The target is a bacterial DUF2203 domain-containing protein.

Target sequence: MTIETKYFTPLEACNTLPLVKKIVKDILDTSREMKLLADDFGVKDINNNPRLRKMADEINGFISELEEIGCFYKDWNFTIGLVDFPAVIDNREVMLCWKSDEDDIKFYHDIDSGYSGRKPIPEEYLNS

Starting nanobody, numbered sequentially along the chain: EVQLVESGGGLVQPGGSLRLSCTASGMIFNRYIMGWYRQAPGNQRELAATINSDGITNYADSVKGRFTISRDKNTVYLQMNSLKPEDTAVYYCHLERLLAFYPSDDYWGQGTQVTVSS

Here is the predicted structure of the unmutated complex.
Amino acid sequence: MTIETKYFTPLEACNTLPLVKKIVKDILDTSREMKLLADDFGVKDINNNPRLRKMADEINGFISELEEIGCFYKDWNFTIGLVDFPAVIDNREVMLCWKSDEDDIKFYHDIDSGYSGRKPIPEEYLNS
Amino acid sequence: EVQLVESGGGLVQPGGSLRLSCTASGMIFNRYIMGWYRQAPGNQRELAATINSDGITNYADSVKGRFTISRDKNTVYLQMNSLKPEDTAVYYCHLERLLAFYPSDDYWGQGTQVTVSS
Repeated sequence: MTIETKYFTPLEACNTLPLVKKIVKDILDTSREMKLLADDFGVKDINNNPRLRKMADEINGFISELEEIGCFYKDWNFTIGLVDFPAVIDNREVMLCWKSDEDDIKFYHDIDSGYSGRKPIPEEYLNS
Repeated sequence: EVQLVESGGGLVQPGGSLRLSCTASGMIFNRYIMGWYRQAPGNQRELAATINSDGITNYADSVKGRFTISRDKNTVYLQMNSLKPEDTAVYYCHLERLLAFYPSDDYWGQGTQVTVSS
């Protein structure tokens, strides 16, 4: 295997979060500009409007930047930013979960449960 | 740069089994569809089986009940049972990266030959 999933400790994820916040802000700001230009748009609208195409390319670029860091953008409606960081808690693979209105990363969820299954990270792991 | 490395092809008698694997190297994508297409000589490339990032599978009618696709991290497996001469083809691993606003961006493996012959 030539590529491996990066696993974050909660501390590593929190140390990465300032960069993640900037990227997510760019995603949300660009999405907001797209909505101002076209209230409801689809693939055909994107193909016919160079400004919409440019903004779509920018958002995909920002999403790729998160993937290069090792984390995953999860809010594909672009209303509030949501980012998962792969991690291991109690010898189980989980996702540390951050929503853009939260100051820090304090929640995780099982791989299959998503945002709705969020649980607080046990205090003993928050600084490790 | 994403690369797809396939293995597991070969020659097998009718009724036999083979297991194909495909490992994606490069970036791990958030949203994707990954799987196998096949192409027999003189025919168009056709879908055999896919699995997406949520684990949802899709099969061509011609392979349902005989082929099973599965995923472990960045590797996808195709278990092919009850193979028929009609299954003879080059099998291509395919990765479709799902993009925001666009239909997809895709990558192909080099292909692995599966030959079902007595």

All structures here are computed, and each verdict rests on a predicted interface score rather than a measured affinity.

## Variant 1: Ile28Lys

The starting nanobody is the first template. Its Ile28, in CDR1, packs against Ile3, Glu4 and Thr5 near the target's N-terminus.

With lysine here, computed binding goes down, and the template stays. The variant has no reliable pose, so its contacts are unknown. Isoleucine's compact, nonpolar packing may matter in this particular arrangement of the loop.

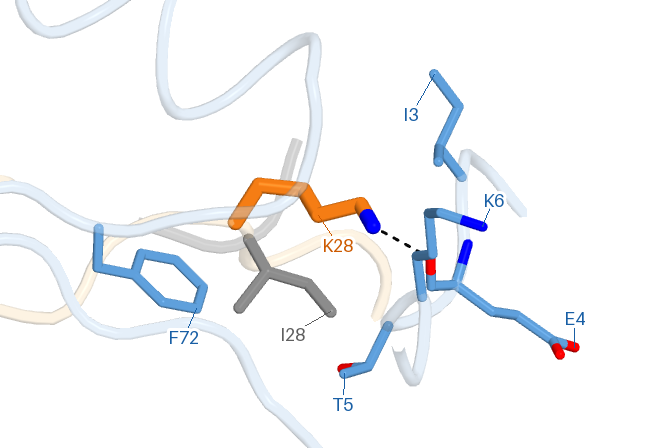
Ile28Lys near target Ile3, Glu4 and Thr5, with the old side chain gray, the new one orange and target residues blue. The close-ups each come from a single predicted structure, whose polar contacts are dashed; the discussion ignores those that don't recur across predictions.

## Variant 2: Asn30Trp

Asn30 in CDR1 packs on target Glu67 and Phe72. It also hydrogen-bonds to Glu67 through its own backbone, and to the backbone of target Tyr73.

The variant is superior by the score and becomes the template. Trp30 packs on target Phe72 and Met95. Its broad ring probably covers this nonpolar patch well enough to outweigh the lost hydrogen bonds.

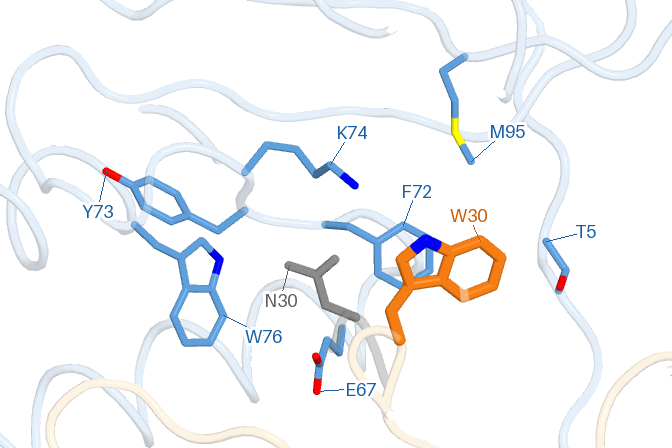
Asn30Trp with target residues including Glu67, Phe72, Tyr73 and Met95.

## Variant 3: Gly26Phe+Phe101Leu+Tyr102His

Gly26 in CDR1 only grazes target Met1 and Ile3. In CDR3, Phe101 sits among target Met34, Phe41, Ile46, Ala56, Ile59 and Phe78. Tyr102 packs on target Ile46, Ala56 and Asp57, and hydrogen-bonds to Asp57 and the Arg53 backbone.

The combination is computed to be unfavorable and is dropped. No dependable pose emerges. Two well-connected side chains shrink while a flexible glycine gains a ring, and this variant cannot separate the effects.

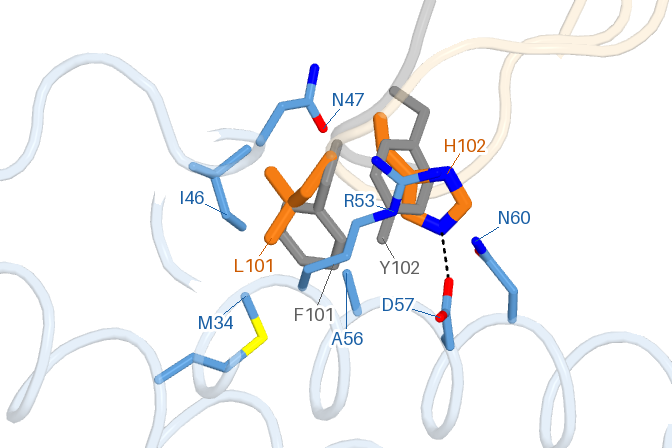
Phe101Leu and Tyr102His near target Met34, Ile46, Arg53, Ala56 and Asp57.

## Variant 4: Phe101Leu

Here the only edit is to Phe101, the binder's ring within the hydrophobic cluster around target Met34, Ile46, Ile59 and Phe78.

Computed binding falls sharply, so the template keeps phenylalanine. The model cannot place this variant with confidence. Leucine is also hydrophobic, but it is smaller and lacks a flat face, so it probably fills the pocket poorly.

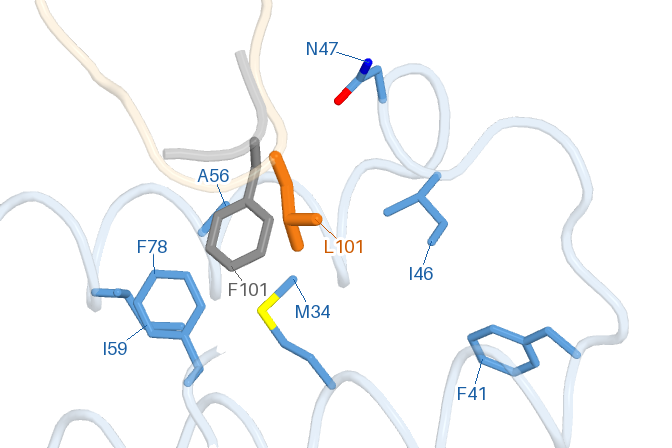
Phe101Leu among target Met34, Phe41, Ile46, Ile59 and Phe78.

## Variant 5: Tyr102Arg

The binder's Tyr102 lies against target Ile46 and Ala56, with hydrogen bonds to Asp57 and the backbone of Arg53.

Computed binding goes up, and Arg102 is carried forward. It forms a salt bridge with target Asp57, hydrogen-bonds to Asn47, and packs on Arg53 and Ala56. Nearby, the binder's Phe101 gains a backbone hydrogen bond to Asn47 and loses contact with Ala56, while framework Asn74 reaches target Ile3. The new polar links likely outweigh the repulsion from Arg53's positive charge.

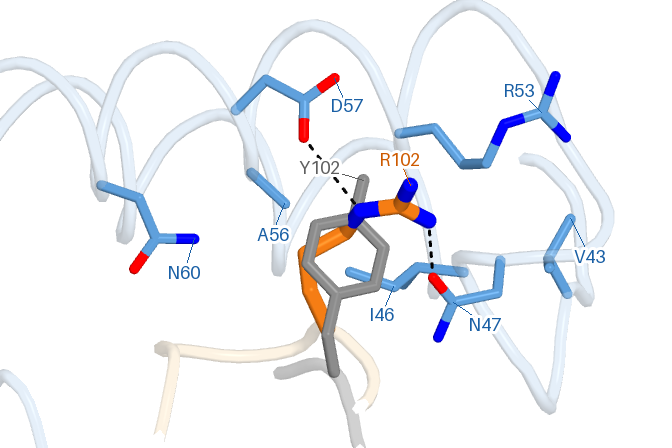
Tyr102Arg with target Asn47, Arg53, Ala56 and Asp57.

## Variant 6: Leu98Phe

Leu98 in CDR3 makes only marginal contact with target Trp76.

By the score, phenylalanine is far inferior, and it is not kept. There is no trustworthy pose, and so slight an original contact does not explain the loss. The larger ring might disturb the shape of CDR3 itself.

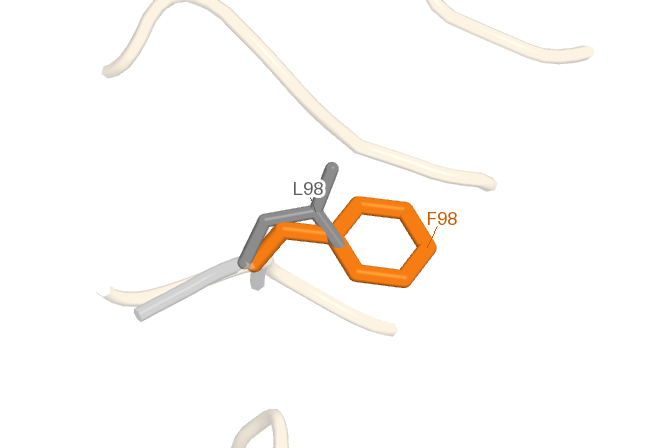
Leu98Phe, with no target residue close enough to be drawn.

## Variant 7: Ile28Lys+Leu98Val

In the current template, the binder's Ile28 no longer has a steady target contact, and Leu98 just brushes target Trp76.

The pair is computed to be favorable and enters the template. Lys28 lightly touches target Ile3 and Glu67, Val98 still brushes Trp76, and the binder's Asn74 loses its packing on Ile3. These contacts do not explain the gain, and neither edit can take the credit alone. Lysine was unfavorable in variant 1, where it replaced an isoleucine that had packing to lose, so an edit is worth judging in its current surroundings.

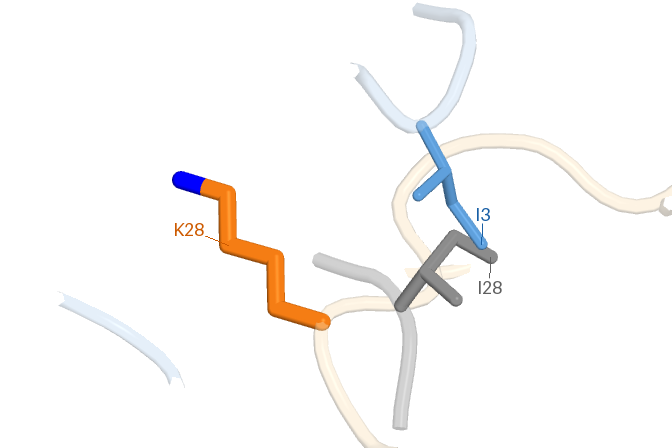
Ile28Lys beside target Ile3.

## Variant 8: Trp30Asp

The binder's Trp30 covers target Phe72 and Met95, and in this template its backbone hydrogen-bonds to Glu67.

Computed binding drops steeply, and tryptophan stays. Asp30 retains only the Phe72 contact. In this version of the loop, it apparently gains nothing to offset the lost packing and hydrogen bond, while bringing a negative charge toward target Glu67.

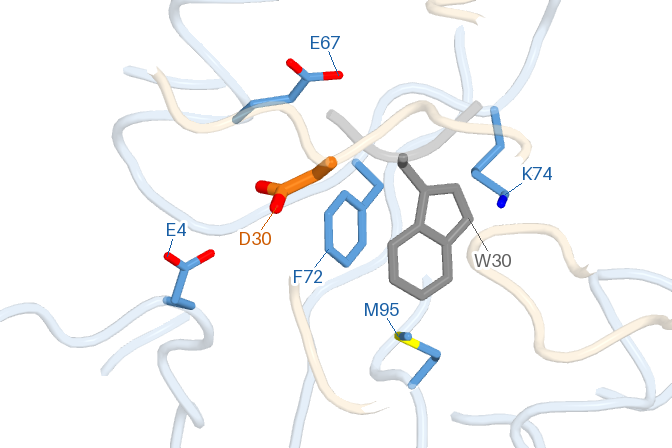
Trp30Asp near target Glu67, Phe72, Lys74 and Met95.

## Variant 9: Trp30Tyr

Tyrosine now replaces the same tryptophan, which packs on target Phe72 and Met95 and makes the backbone bond to Glu67.

The score is essentially unchanged, and the template stands. Tyr30 preserves the Glu67 bond and the Phe72 packing, and rests on target Lys74 instead of Met95. Either aromatic ring seems able to cover this surface.

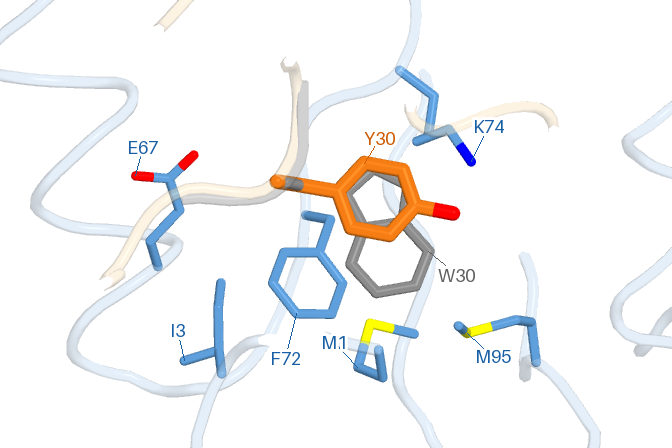
Trp30Tyr with target Glu67, Phe72, Lys74 and Met95.

## Variant 10: Phe101Ser

The binder's Phe101 now packs on target Met34, Ile46, Ile59 and Phe78, with a backbone hydrogen bond to Asn47.

Serine is computed to be strongly unfavorable and is discarded. The variant yields no convincing pose. A small polar side chain would leave the hydrophobic pocket largely empty. Together with the leucine result, this suggests that the pocket needs bulk as well as nonpolar character.

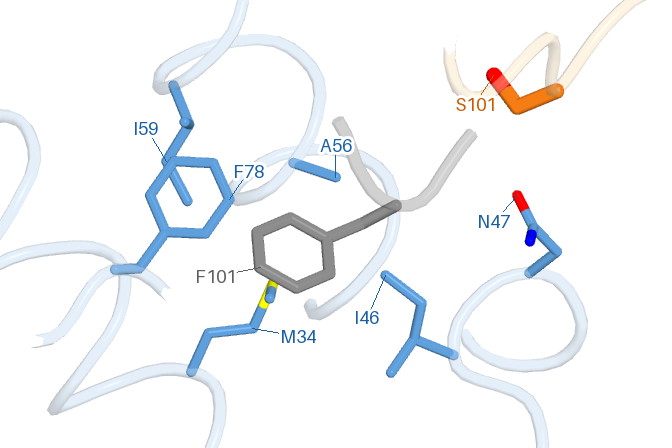
Phe101Ser laid onto the template's pose, among target Met34, Ile46, Ile59 and Phe78.

## Variant 11: Leu99Met

Leu99 in CDR3 packs against Asn60 on a target helix.

Methionine is inferior by the score, so leucine remains. Met99 also packs on Asn60, and the contacts therefore offer no clear reason for the decline. Keeping the same partner does not guarantee an equally good fit.

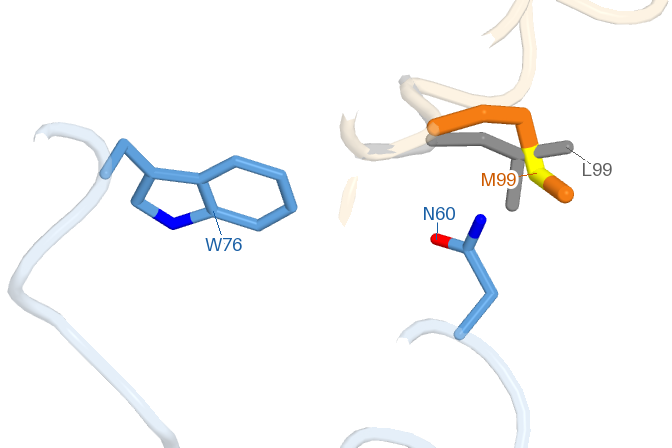
Leu99Met beside target Asn60 and Trp76.

## Variant 12: Phe29Ser+Trp30Asp+Tyr32Trp

All three edits lie in CDR1. Phe29 grazes target Glu67, Trp30 packs on Phe72 and Met95 with its backbone bonded to Glu67, and Tyr32 has no steady target contact.

Computed binding rises, making this the new template. Ser29 hydrogen-bonds to target Glu67, and Trp32 packs on Met1. Asp30 keeps the Phe72 contact and forms a salt bridge with target Lys74, although it sits close to the like charge of Glu67. The unedited Lys28 of the binder gains packing and a salt bridge with target Glu68.

Asp30 alone was strongly unfavorable in variant 8, where it made no such bridge. Its new neighbors plausibly reposition the loop so that its charges find partners, and the gain belongs to the three edits together.

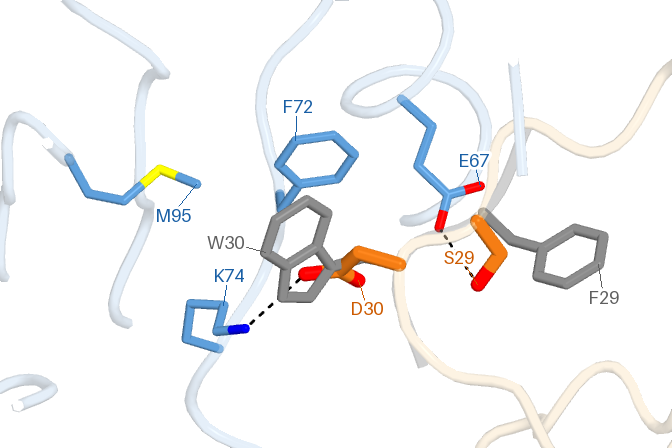
Trp30Asp and Phe29Ser with target Glu67, Phe72, Lys74 and Met95.

## Variant 13: Ser53Asn

The binder's Ser53, in CDR2, has no consistent contact with the target.

Computed binding holds about level, and serine is retained. Asn53 just reaches target Met1. Exchanging small polar residues at the edge of the interface probably alters too little to matter.

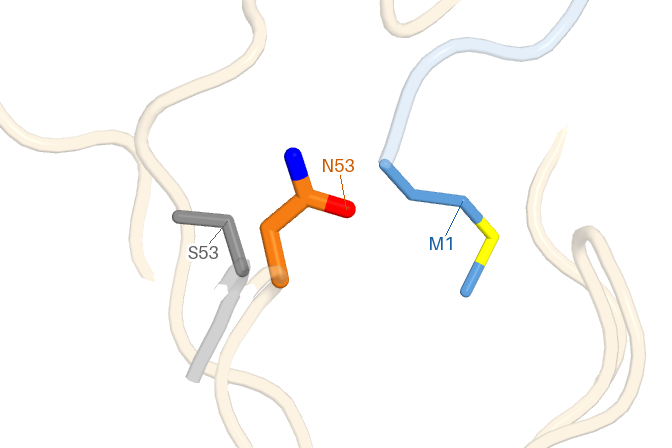
Ser53Asn near target Met1.

## Variant 14: Val98Leu

This edit restores the binder's original residue at position 98, where valine skims target Trp76.

The variant is comparable by the score, and Val98 stays. Leucine skims Trp76 in the same way. The two seem interchangeable here, which hints that Lys28 mattered more in variant 7, although the template has changed since then.

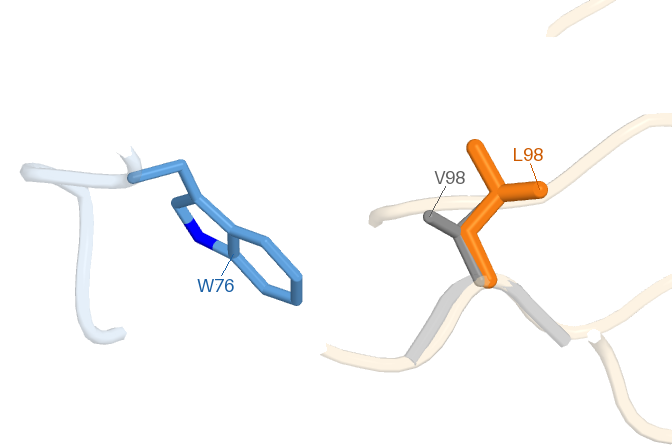
Val98Leu near target Trp76.

## Variant 15: Ser29Asn

Ser29 in CDR1 makes a hydrogen bond to target Glu67.

The edit is computed to be highly unfavorable and is not adopted. Asn29 packs on Glu67 and bonds to it through the backbone instead, while the binder's Lys28 loses its salt bridge with target Glu68. The larger side chain may shift the loop enough to separate that neighboring charge pair.

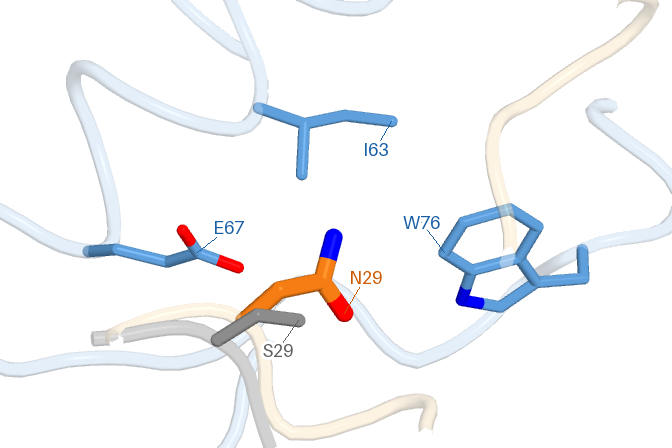
Ser29Asn with target Ile63, Glu67 and Trp76.

## Variant 16: Leu99Ile

The binder's Leu99, which rests on target Asn60, is exchanged for its isomer.

Computed binding goes down markedly, and the template is unchanged. Ile99 only grazes target Asn60 and Trp76. Two hydrogen bonds also disappear elsewhere, from Ser29 to target Glu67 and from the Phe101 backbone to target Asn47. Isoleucine branches closer to the backbone than leucine, which may alter how CDR3, and with it the whole nanobody, sits.

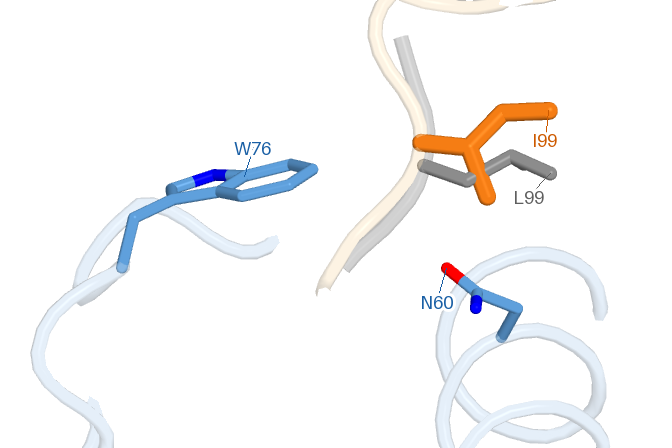
Leu99Ile beside target Asn60 and Trp76.

## Variant 17: Leu99Arg

A long, charged side chain now replaces the leucine that packs on target Asn60.

Arginine is computed to be roughly neutral, so Leu99 is kept. Arg99 lightly touches target Asp57, Asn60 and Trp76 without forming a salt bridge. Attraction toward Asp57 might offset the looser packing. Since methionine and isoleucine both fare worse, hydrophobicity alone does not describe what this position needs.

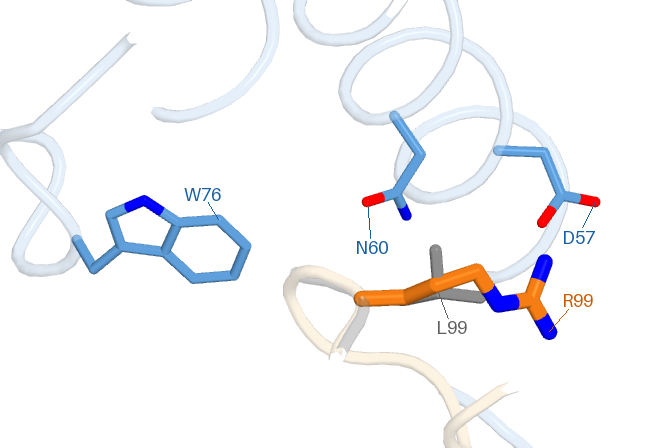
Leu99Arg near target Asp57, Asn60 and Trp76.

## Variant 18: Arg31Lys

Arg31 in CDR1 packs on target Trp76.

There is little change in computed binding, and arginine remains. Lys31 packs on the same ring. Both residues offer a long hydrocarbon stem with a positive tip, which likely suits an aromatic face about equally well.

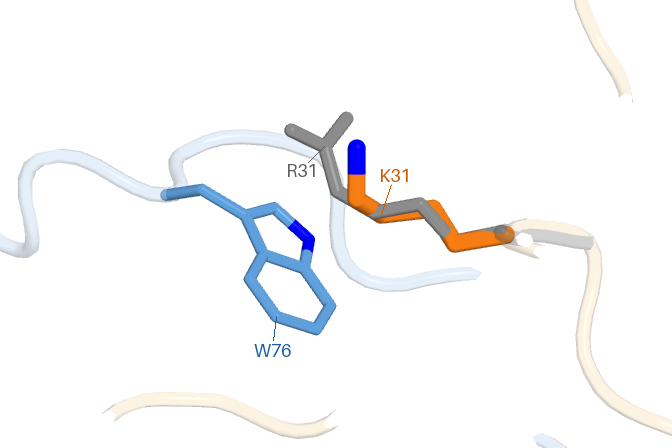
Arg31Lys against target Trp76.

## The final design and its interface

The best design overall is variant 12, which carries Ile28Lys+Phe29Ser+Asn30Asp+Tyr32Trp+Leu98Val+Tyr102Arg. It is far superior to the starting nanobody by the score, and its interface is predicted with confidence.

Final sequence: EVQLVESGGGLVQPGGSLRLSCTASGMKSDRWIMGWYRQAPGNQRELAATINSDGITNYADSVKGRFTISRDKNTVYLQMNSLKPEDTAVYYCHLERVLAFRPSDDYWGQGTQVTVSS

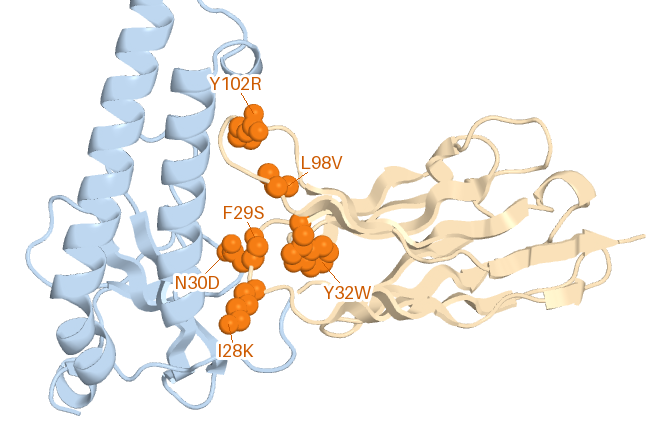
The final complex, with the target pale blue, the binder pale orange and side chains that differ from the start as orange spheres.

In CDR3, the predictions favor a large aromatic anchor at position 101, where phenylalanine packs among target Met34, Lys35, Ile46, Ile59 and Phe78. Beside it, they favor arginine at 102 to reach target Asp57 and Asn47. Ala100, never edited, packs on target Trp76 and Phe78 and makes a backbone hydrogen bond to Asn60. Position 99 does well with leucine against Asn60 and tolerates arginine, while 98 accepts valine or leucine.

In CDR1, the predictions favor a cooperating set: Lys28 paired with target Glu68, a small Ser29 bonded to Glu67, Asp30 paired with target Lys74, and Trp32 on Met1. Position 31 can lay either arginine or lysine against target Trp76. Without the Ser29 and Trp32 edits, position 30 prefers an aromatic ring over target Phe72.

The predictions argue against leucine or serine at 101, phenylalanine at 98, isoleucine or methionine at 99, and asparagine at 29. They also disfavor adding Lys28 or Asp30 before the surrounding loop can accommodate the charge.